Side-chain requirements for a minibinder against a cupin domain protein

A protein surface built from β-strands and bordered by loops asks a binder to solve two chemical problems at once. Nonpolar side chains must be covered closely enough to exclude water, while charged side chains and backbone groups must either stay hydrated or find new partners. The site examined here, on a cupin domain-containing protein from Eubacteriales, presented such a mixture to a helical minibinder of 71 residues.

Target sequence: MPKHHAGDQFMFQRAMQDMESETFSGPAYVSTILEAENAAGAPSLHHVVFDEGVINNWHIHGGGQILLATDGVGYHQIEGEPVQILHPGDVAFCTPGAKQWHGGSADTQFAHITINTNPELTGLEWFDRISPEEYGWLSAETSQP

Starting binder sequence: MTRREEIEEKLRRVLEHLNDRAIQIFLIEILIEVFRDKAAEYREAGDEAWRRDAELTVEVLEELLEELRRQ

This is the structural model for those sequences.
């Protein structure tokens, strides 16, 4: 899988930018495909890349979120549910108000398109991150054939 | 359920969350390019199953795109 960095252009002729947030465990990158302000009542669309082993904290999007996996292997978990493993072509649905986290496997960058749905249901609330131990167990399970 | 039917079902669920035909078309056009690129990448790497899935995804997206443009 090609490695993506800040400043790289991807298939939309837009440079990716560093995701500067303490709610991510390490480097991640974002490029905006469609901003909600540009389309009345329309969801926003972003291309997001996580470096190897990078995850975000537990969080709630008021309007919900859809992840369309495009590169590498990633994880998505809704609170109280098993972790979903995402390969290219997989889709994760997070309904409004659901608490979730997601990110990349330790072995590859993980890339996805994010659709932030129901823009009228605003809000983004961040919580803690799963522990390094929890991530380590998940990573060990998903790296085995 | 066939693999094609699984792909179509998931993509239709995505489109249902995008309550705007112009945005649905825009997303599908983006995804076609993404999965064409992925199919080429998988072909070079010899990842036959993932290449086949990517190509099938493009076919479904093209059918959905045509359907949306007729509406």
């Amino acid at each position: 899988m090609p490695k993506h960095h800040a400043g790289d252009q991807f298939m939309f002729q837009r440079a990716m930018q560093d995701m500067e947030s303490e709610t991510f465990s390490g480097p991640a990158y974002v490029s905006t495909i469609l901003e909600a302000e540009n389309a009345a009542g329309a969801p926003s669309l972003h291309h997001v890349v996580f470096d190897e082993g990078v995850i975000n904290n537990w969080h709630i999007h008021g309007g919900g979120q859809i992840l369309l996996a495009t590169d590498g292997v990633g994880y998505h978990q809704i609170e109280g549910e098993p972790v979903q493993i995402l390969h290219p072509g997989d889709v994760a649905f997070c309904t409004p108000g659901a608490k979730q986290w997601h990110g990349g496997s330790a072995d590859t960058q993980f890339a996805h398109i994010t659709i932030n749905t129901n823009p009228e249901l605003t809000g983004l609330e961040w919580f803690d991150r799963i522990s390094p131990e929890e991530y380590g167990w998940l990573s060990a399970e998903t790296s085995q054939p | 359920m066939t693999r094609r039917e699984e792909i179509e079902e998931k993509l239709r669920r995505v489109l249902e969350h995008l309550n705007d035909r112009a945005i649905q078309i825009f997303l599908i056009e983006i995804l076609i390019e993404v999965f064409r690129d992925k199919a080429a990448e998988y072909r070079e790497a010899g990842d036959e199953a993932w290449r086949r899935d990517a190509e099938l995804t493009v076919e479904v997206l093209e059918e959905l795109l045509e359907e949306l443009r007729r509406q």

All structures were computed models of the complex, and all binding outcomes were predicted from them rather than measured.

In the starting model, the binder's first helix lay across the target's strands, with Arg13 against target Phe93, Val14 against Val91 and Phe93, and His17 against Ile66, Phe93 and the loop residue Thr117. From the second helix, Ile23, Phe26, Val34 and Phe35 met target Leu34, Ile33, Thr70 and Gly89, respectively, and Lys38 formed a salt bridge with target Asp71. Trp50 of the third helix rested on target His87. A script chose the mutations, and each design was built from and compared with the current lead, the best design up to that point.

1. Relative to the starting design, V14I, I23A and E41I together were predicted to disfavor complex formation strongly. The binder could no longer be placed reliably on the target. Its Val14 had contacted target Val91 and Phe93, and its Ile23 had covered Leu34, whereas Glu41 in the second helix had no stable partner. Crowding at position 14 or lost nonpolar surface at position 23 might have been responsible, but the effects could not be separated. None was retained.

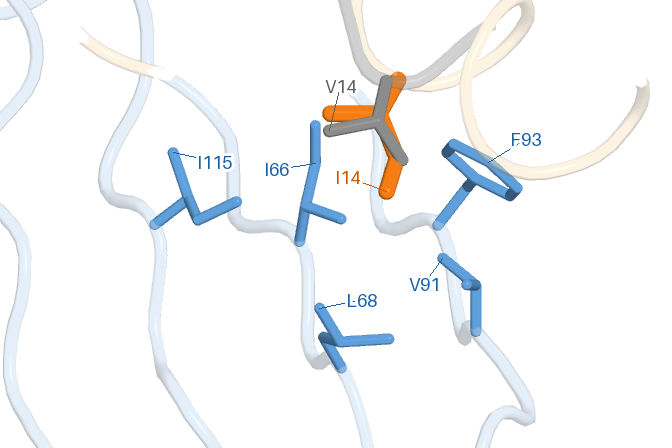
V14I beside target Leu68, Val91 and Phe93, with the old side chain in gray, the new one in orange and target residues in blue. Here and below, any dashes link polar atoms that lie close in one sampled model; the description keeps to bonds found in a majority of the models.

2. For L18N, K38S and E41D, the predicted outcome was a large loss of affinity. No dependable binding geometry emerged, and the set was discarded. Serine could not reproduce the salt bridge from binder Lys38 to target Asp71, and asparagine put a polar amide where Leu18 of the first helix had grazed target Pro43 and Ile115. Either was a plausible cost, and a contribution from shortening binder Glu41 could not be excluded.

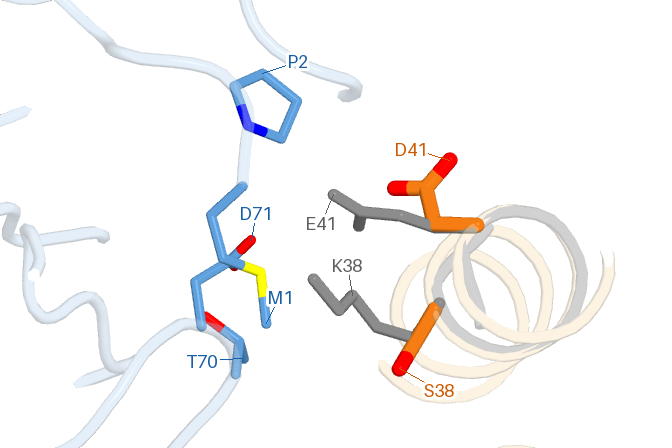
K38S and E41D near target Thr70 and Asp71, with the variant superimposed on the earlier pose.

3. When K10W was evaluated, the result was a far looser predicted binder than the current lead. Lys10, in the first helix, had lightly touched target Asp90, Val91 and Phe93, but the tryptophan variant found no convincing placement. A rigid indole may have been hard to accommodate where a flexible, positively charged chain had lain near an acidic residue. Lysine was kept.

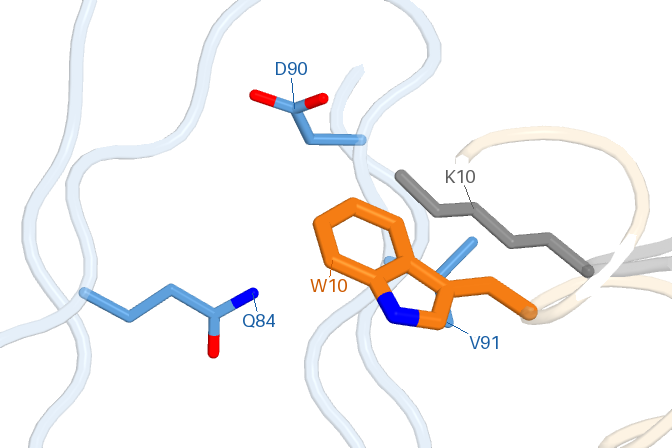
K10W with target Gln84, Asp90 and Val91.

4. The mutation L18A weakened predicted binding relative to the current lead. Alanine lost the marginal contact that leucine had made with target Pro43 and Ile115. Elsewhere, binder Lys10 settled against target Val91 and binder Lys38 against Thr70, evidently without compensating. Even light nonpolar coverage from position 18 therefore appeared useful, and leucine stayed.

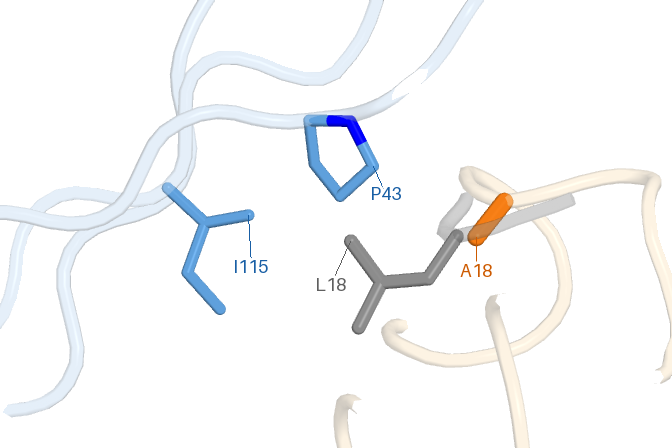
L18A with target Pro43 and Ile115.

5. The V34F variant's modelled grip on the target was looser than before. Valine in the second helix had rested on target Thr70, while phenylalanine also reached target Phe10, Phe12, His47 and Ile113. These contacts did not explain the decline, which showed that a wider footprint need not improve a prediction. The mutation was dropped.

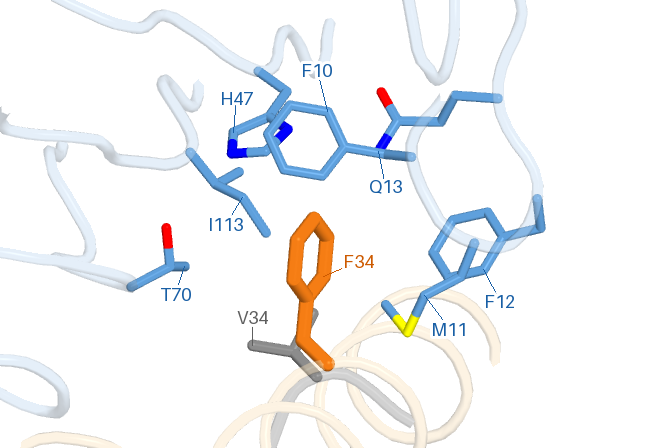
V34F among target Phe10, Phe12, His47, Thr70 and Ile113.

6. Compared with the current lead, L18F, I30V and K38E seemed to disfavor complex formation in the models. The binder shifted, its Phe18 lying against target Pro43 and Ile115. Val30 in the second helix met target Phe12 and Ile33, where isoleucine had only brushed Ile33 and Ile113, and binder Lys10 and Phe35 gained contact with target Val91 and Thr70, respectively. Glu38, however, replaced the salt bridge to target Asp71 with closely apposed negative charges. Repulsion was a reasonable explanation, although K38E was not tested alone. The set was rejected.

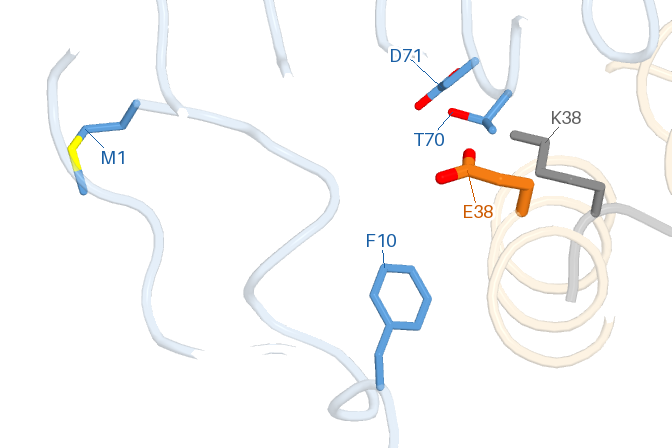
K38E with target Thr70 and Asp71.

7. The prediction for V14K was a severe loss of affinity. No reliable complex was obtained, and valine was kept. Because binder Val14 had sat on target Val91 and Phe93, lysine would probably have had to bury its charge among nonpolar groups, giving up hydration for little return.

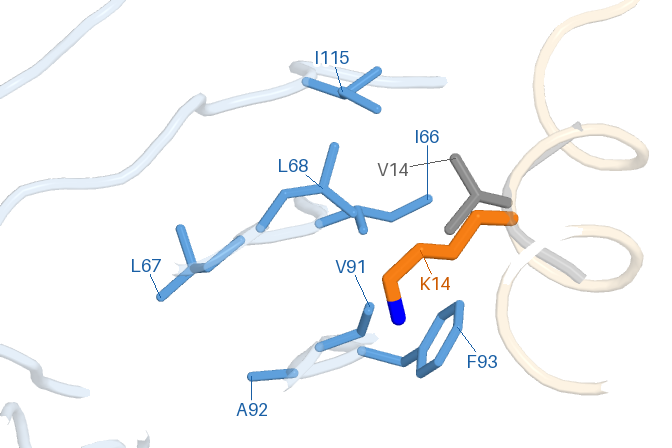
V14K near target Leu68, Val91 and Phe93, with the variant overlaid on the earlier pose.

8. Evaluation of K10F gave a binder expected to be much looser than the current lead. As with tryptophan, the light contacts of lysine around target Asp90 and Val91 gave way to an uncertain placement. The agreement between these aromatic replacements suggested that position 10 needed flexibility, positive charge or both, and lysine again remained.

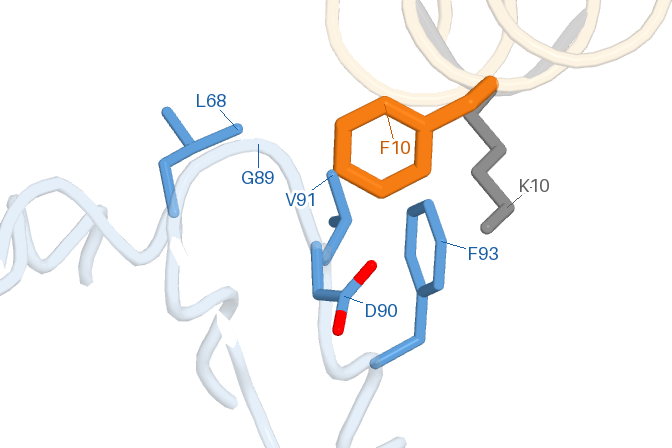
K10F near target Asp90, Val91 and Phe93, with the variant placed on the earlier pose.

9. With V14S, computed binding was greatly weakened relative to the current lead. The variant had no well-defined bound position and was set aside. Serine is smaller and more polar than valine, and presumably covered target Val91 and Phe93 poorly. Together with the lysine result, and less directly the design containing isoleucine, this pointed to a closely fitted nonpolar position.

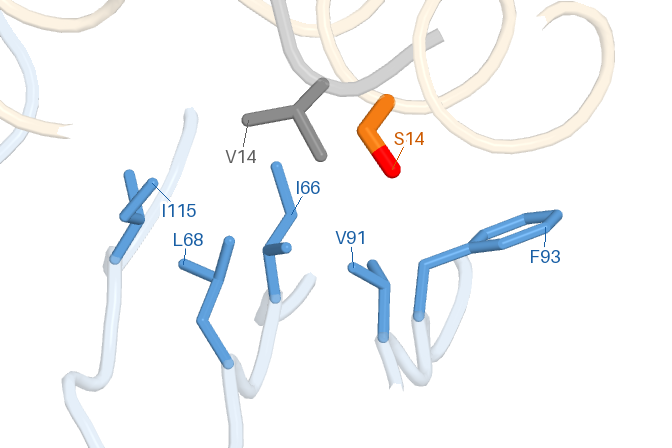
V14S with target Leu68, Val91 and Phe93.

10. The predicted grip of the D37E variant was about as tight as before. Asp37 in the second helix had scarcely reached target Met11, and the longer glutamate lay against it. An extra methylene with unchanged charge apparently offered little at this loop, and the mutation was not carried forward.

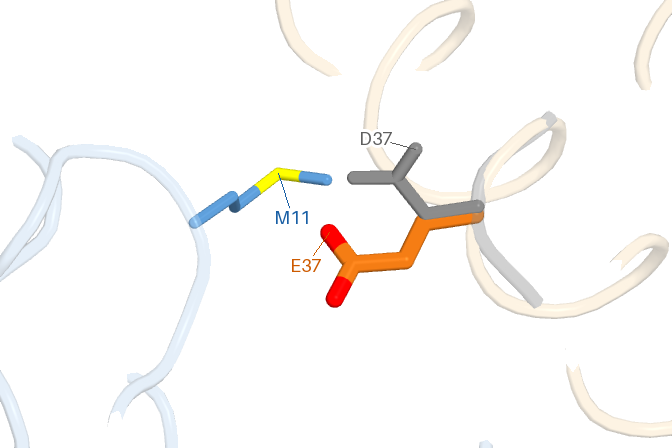
D37E beside target Met11, with the old binder superimposed on the new pose.

11. Relative to the current lead, F26V was predicted to favor complex formation. Binder Phe26 had leaned on target Ile33, whereas valine made no persistent contact. The binder repositioned, bringing its Lys10 against target Val91 and its Leu27 against Ile113. The benefit may thus have been indirect, with removal of a bulky ring letting the helices seat better on the strands. This design, whose model also contained a salt bridge from binder Lys10 to target Asp90, became the current lead.

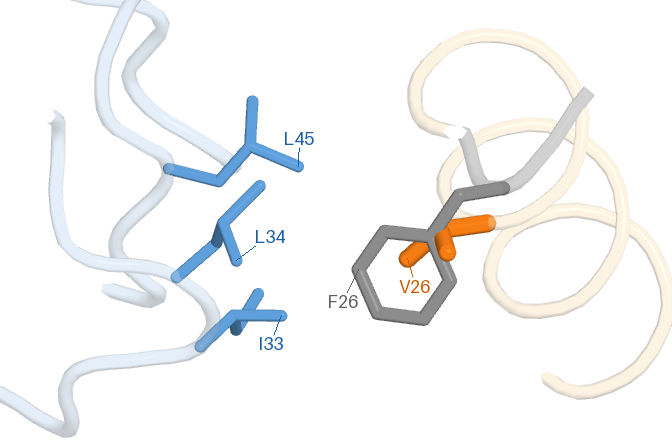
F26V with target Ile33, Leu34 and Leu45.

12. For L18W, the computed outcome was a large loss of affinity. Leucine now sat against target Pro43 and Ile115; tryptophan kept those partners, added Thr117 and hydrogen-bonded to the backbone of target Gly41. The binder moved, however. Although its Leu27 gained target Leu45, its Val14 left Val91, its Ile23 left Leu34 and its Lys10 lost the salt bridge to Asp90. The indole seemed to gain local contacts at the expense of the wider interface, and was not retained.

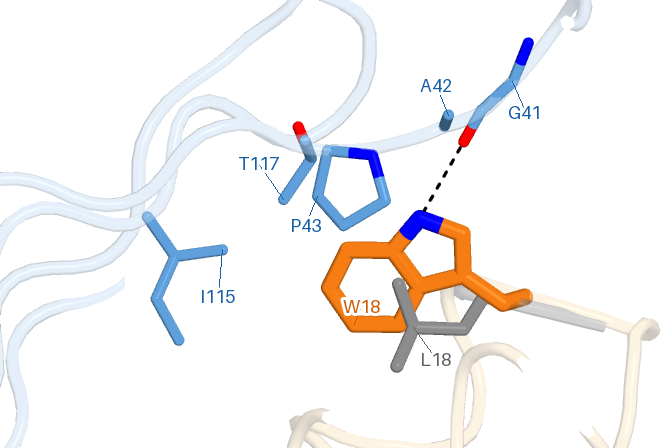
L18W with target Gly41, Pro43, Ile115 and Thr117, the old binder being overlaid on the new pose.

13. When F35Y was examined, it yielded a far looser predicted binder than the current lead. Binder Phe35 had lain against target Pro88 and Gly89. Tyrosine stayed on Gly89 and hydrogen-bonded to the backbone of target Ala69 and Gly89, but no longer covered Pro88. Binder Glu33 gained contact with target Met11, and the Lys10 salt bridge was lost. The new hydrogen bonds may not have repaid the cost of dehydrating and accommodating the hydroxyl. Phenylalanine was kept.

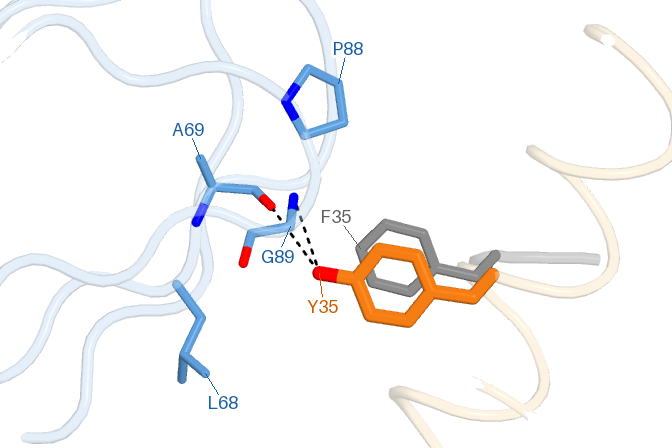
F35Y with target Ala69, Pro88 and Gly89.

14. The mutation W50E left predicted binding much weaker than in the current lead. Glutamate made no lasting contact where tryptophan had covered target His87, the binder shifted, and the Lys10 salt bridge again disappeared. The broad aromatic face probably anchored the third helix in a way that a well-hydrated carboxylate could not, and Trp50 remained.

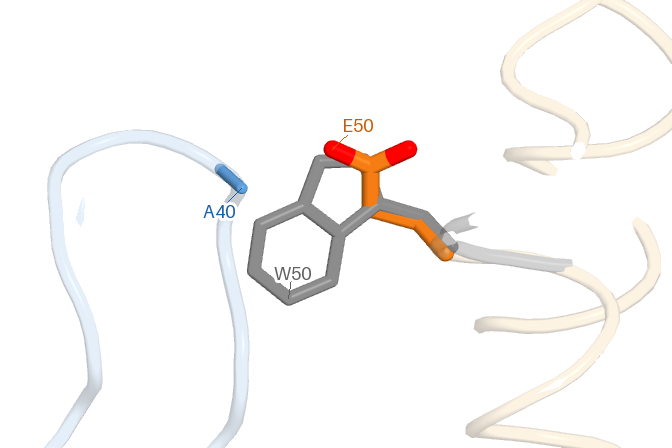
W50E and target Ala40, with the old binder placed on the new pose.

15. The variant carrying L11W, H17Q and N19G had a tighter modelled grip than before. Leu11 in the first helix had lacked a stable partner, but tryptophan reached target Leu68 and Val91. Binder Gln17 kept the contact with target Ile66 while giving up Phe93, and loop position 19 engaged the target neither before nor after. Added nonpolar coverage by Trp11 was a plausible contribution, though no mutation was isolated. The Lys10 salt bridge was lost here too, so it was evidently dispensable in this setting. All three mutations joined F26V in the current lead.

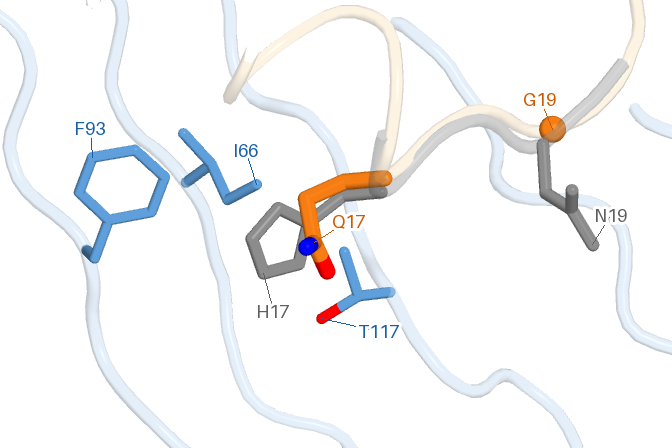
H17Q and N19G with target Ile66, Phe93 and Thr117.

16. Against the current lead, W11K, F35Y and Y42F were predicted to disfavor complex formation sharply. No trustworthy arrangement was found, and the set was discarded. Lysine replaced the ring covering target Leu68 and Val91, F35Y repeated a mutation already unfavorable alone, and Y42F removed a hydroxyl from a second-helix residue that had skimmed target Pro88. The first two were the likelier causes, but their shares remained unknown.

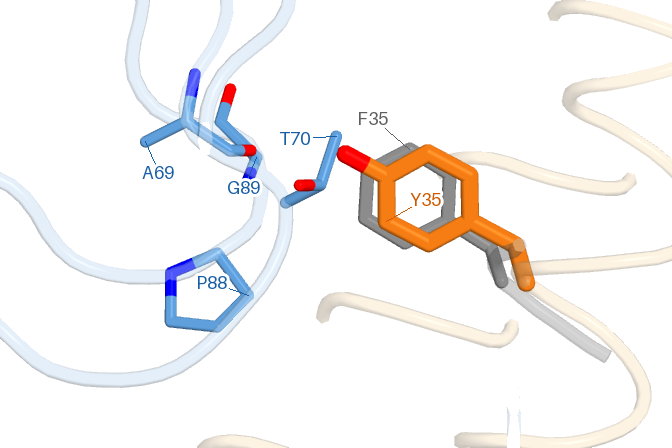
F35Y near target Ala69, Pro88 and Gly89, with the variant superimposed on the earlier pose.

17. The prediction for R13K was essentially no change in affinity. Both side chains lay against target Phe93, suggesting that either long, positively charged residue could serve at this first-helix position. The current lead kept arginine.

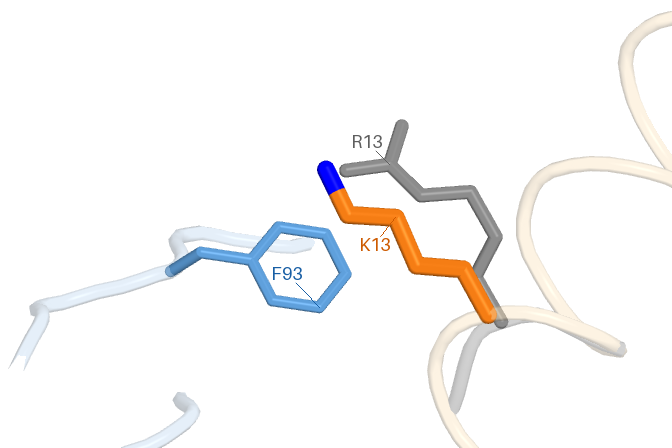
R13K beside target Phe93.

18. Evaluation of D53R gave a tighter predicted binder than the current lead. Asp53 in the third helix had made no steady contact. Arginine formed a salt bridge with target Asp90, hydrogen-bonded to the backbone of Pro88 and lay against Pro145. Its length and guanidinium group probably suited this edge of the site, where a carboxylate and a backbone carbonyl were both within reach. The mutation was adopted.

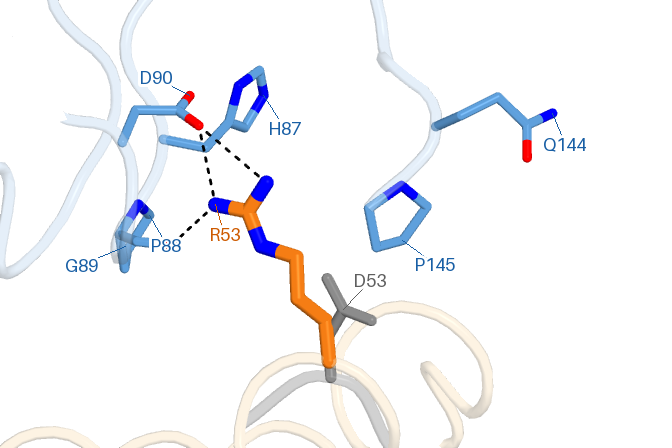
D53R with target Pro88, Asp90 and Pro145.

Design 18 was the best overall. It carried L11W, H17Q, N19G, F26V and D53R, had a confidently modelled interface, and was predicted to bind far better than the starting design.

Final binder sequence: MTRREEIEEKWRRVLEQLGDRAIQIVLIEILIEVFRDKAAEYREAGDEAWRRRAELTVEVLEELLEELRRQ

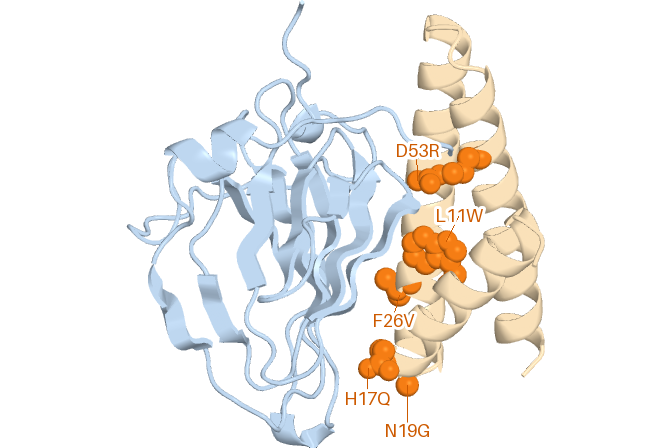
The final complex, with the target in pale blue, the binder in pale orange and side chains that differ from the start as orange spheres.

Taken together, the predictions favored closely fitted nonpolar coverage of the target's strands. On the binder's first helix, this meant a compact valine at position 14 over target Leu68, Val91 and Phe93, and a medium-sized leucine at 18 over Pro43 and Ile115. Lysine suited position 10, arginine or lysine served at 13, and Trp11 was favored in combination with Gln17 and Gly19. On the second helix, valine was preferred to phenylalanine at both 26 and 34, while Ile23, Leu27 and Ile30 supplied further nonpolar contact. Around target His87 to Gly89, the models favored binder Phe35 and Trp50, flanked by positive side chains at 38 and 53 facing target Asp71 and Asp90.

The predictions argued against polar or charged residues at binder position 14, aromatic rings at 10, much smaller or larger residues at 18, a hydroxyl on the ring at 35, and an acidic residue at 50 or, less certainly, at 38. Additional contacts were not sufficient in themselves, and appeared most useful when the existing nonpolar fit was preserved.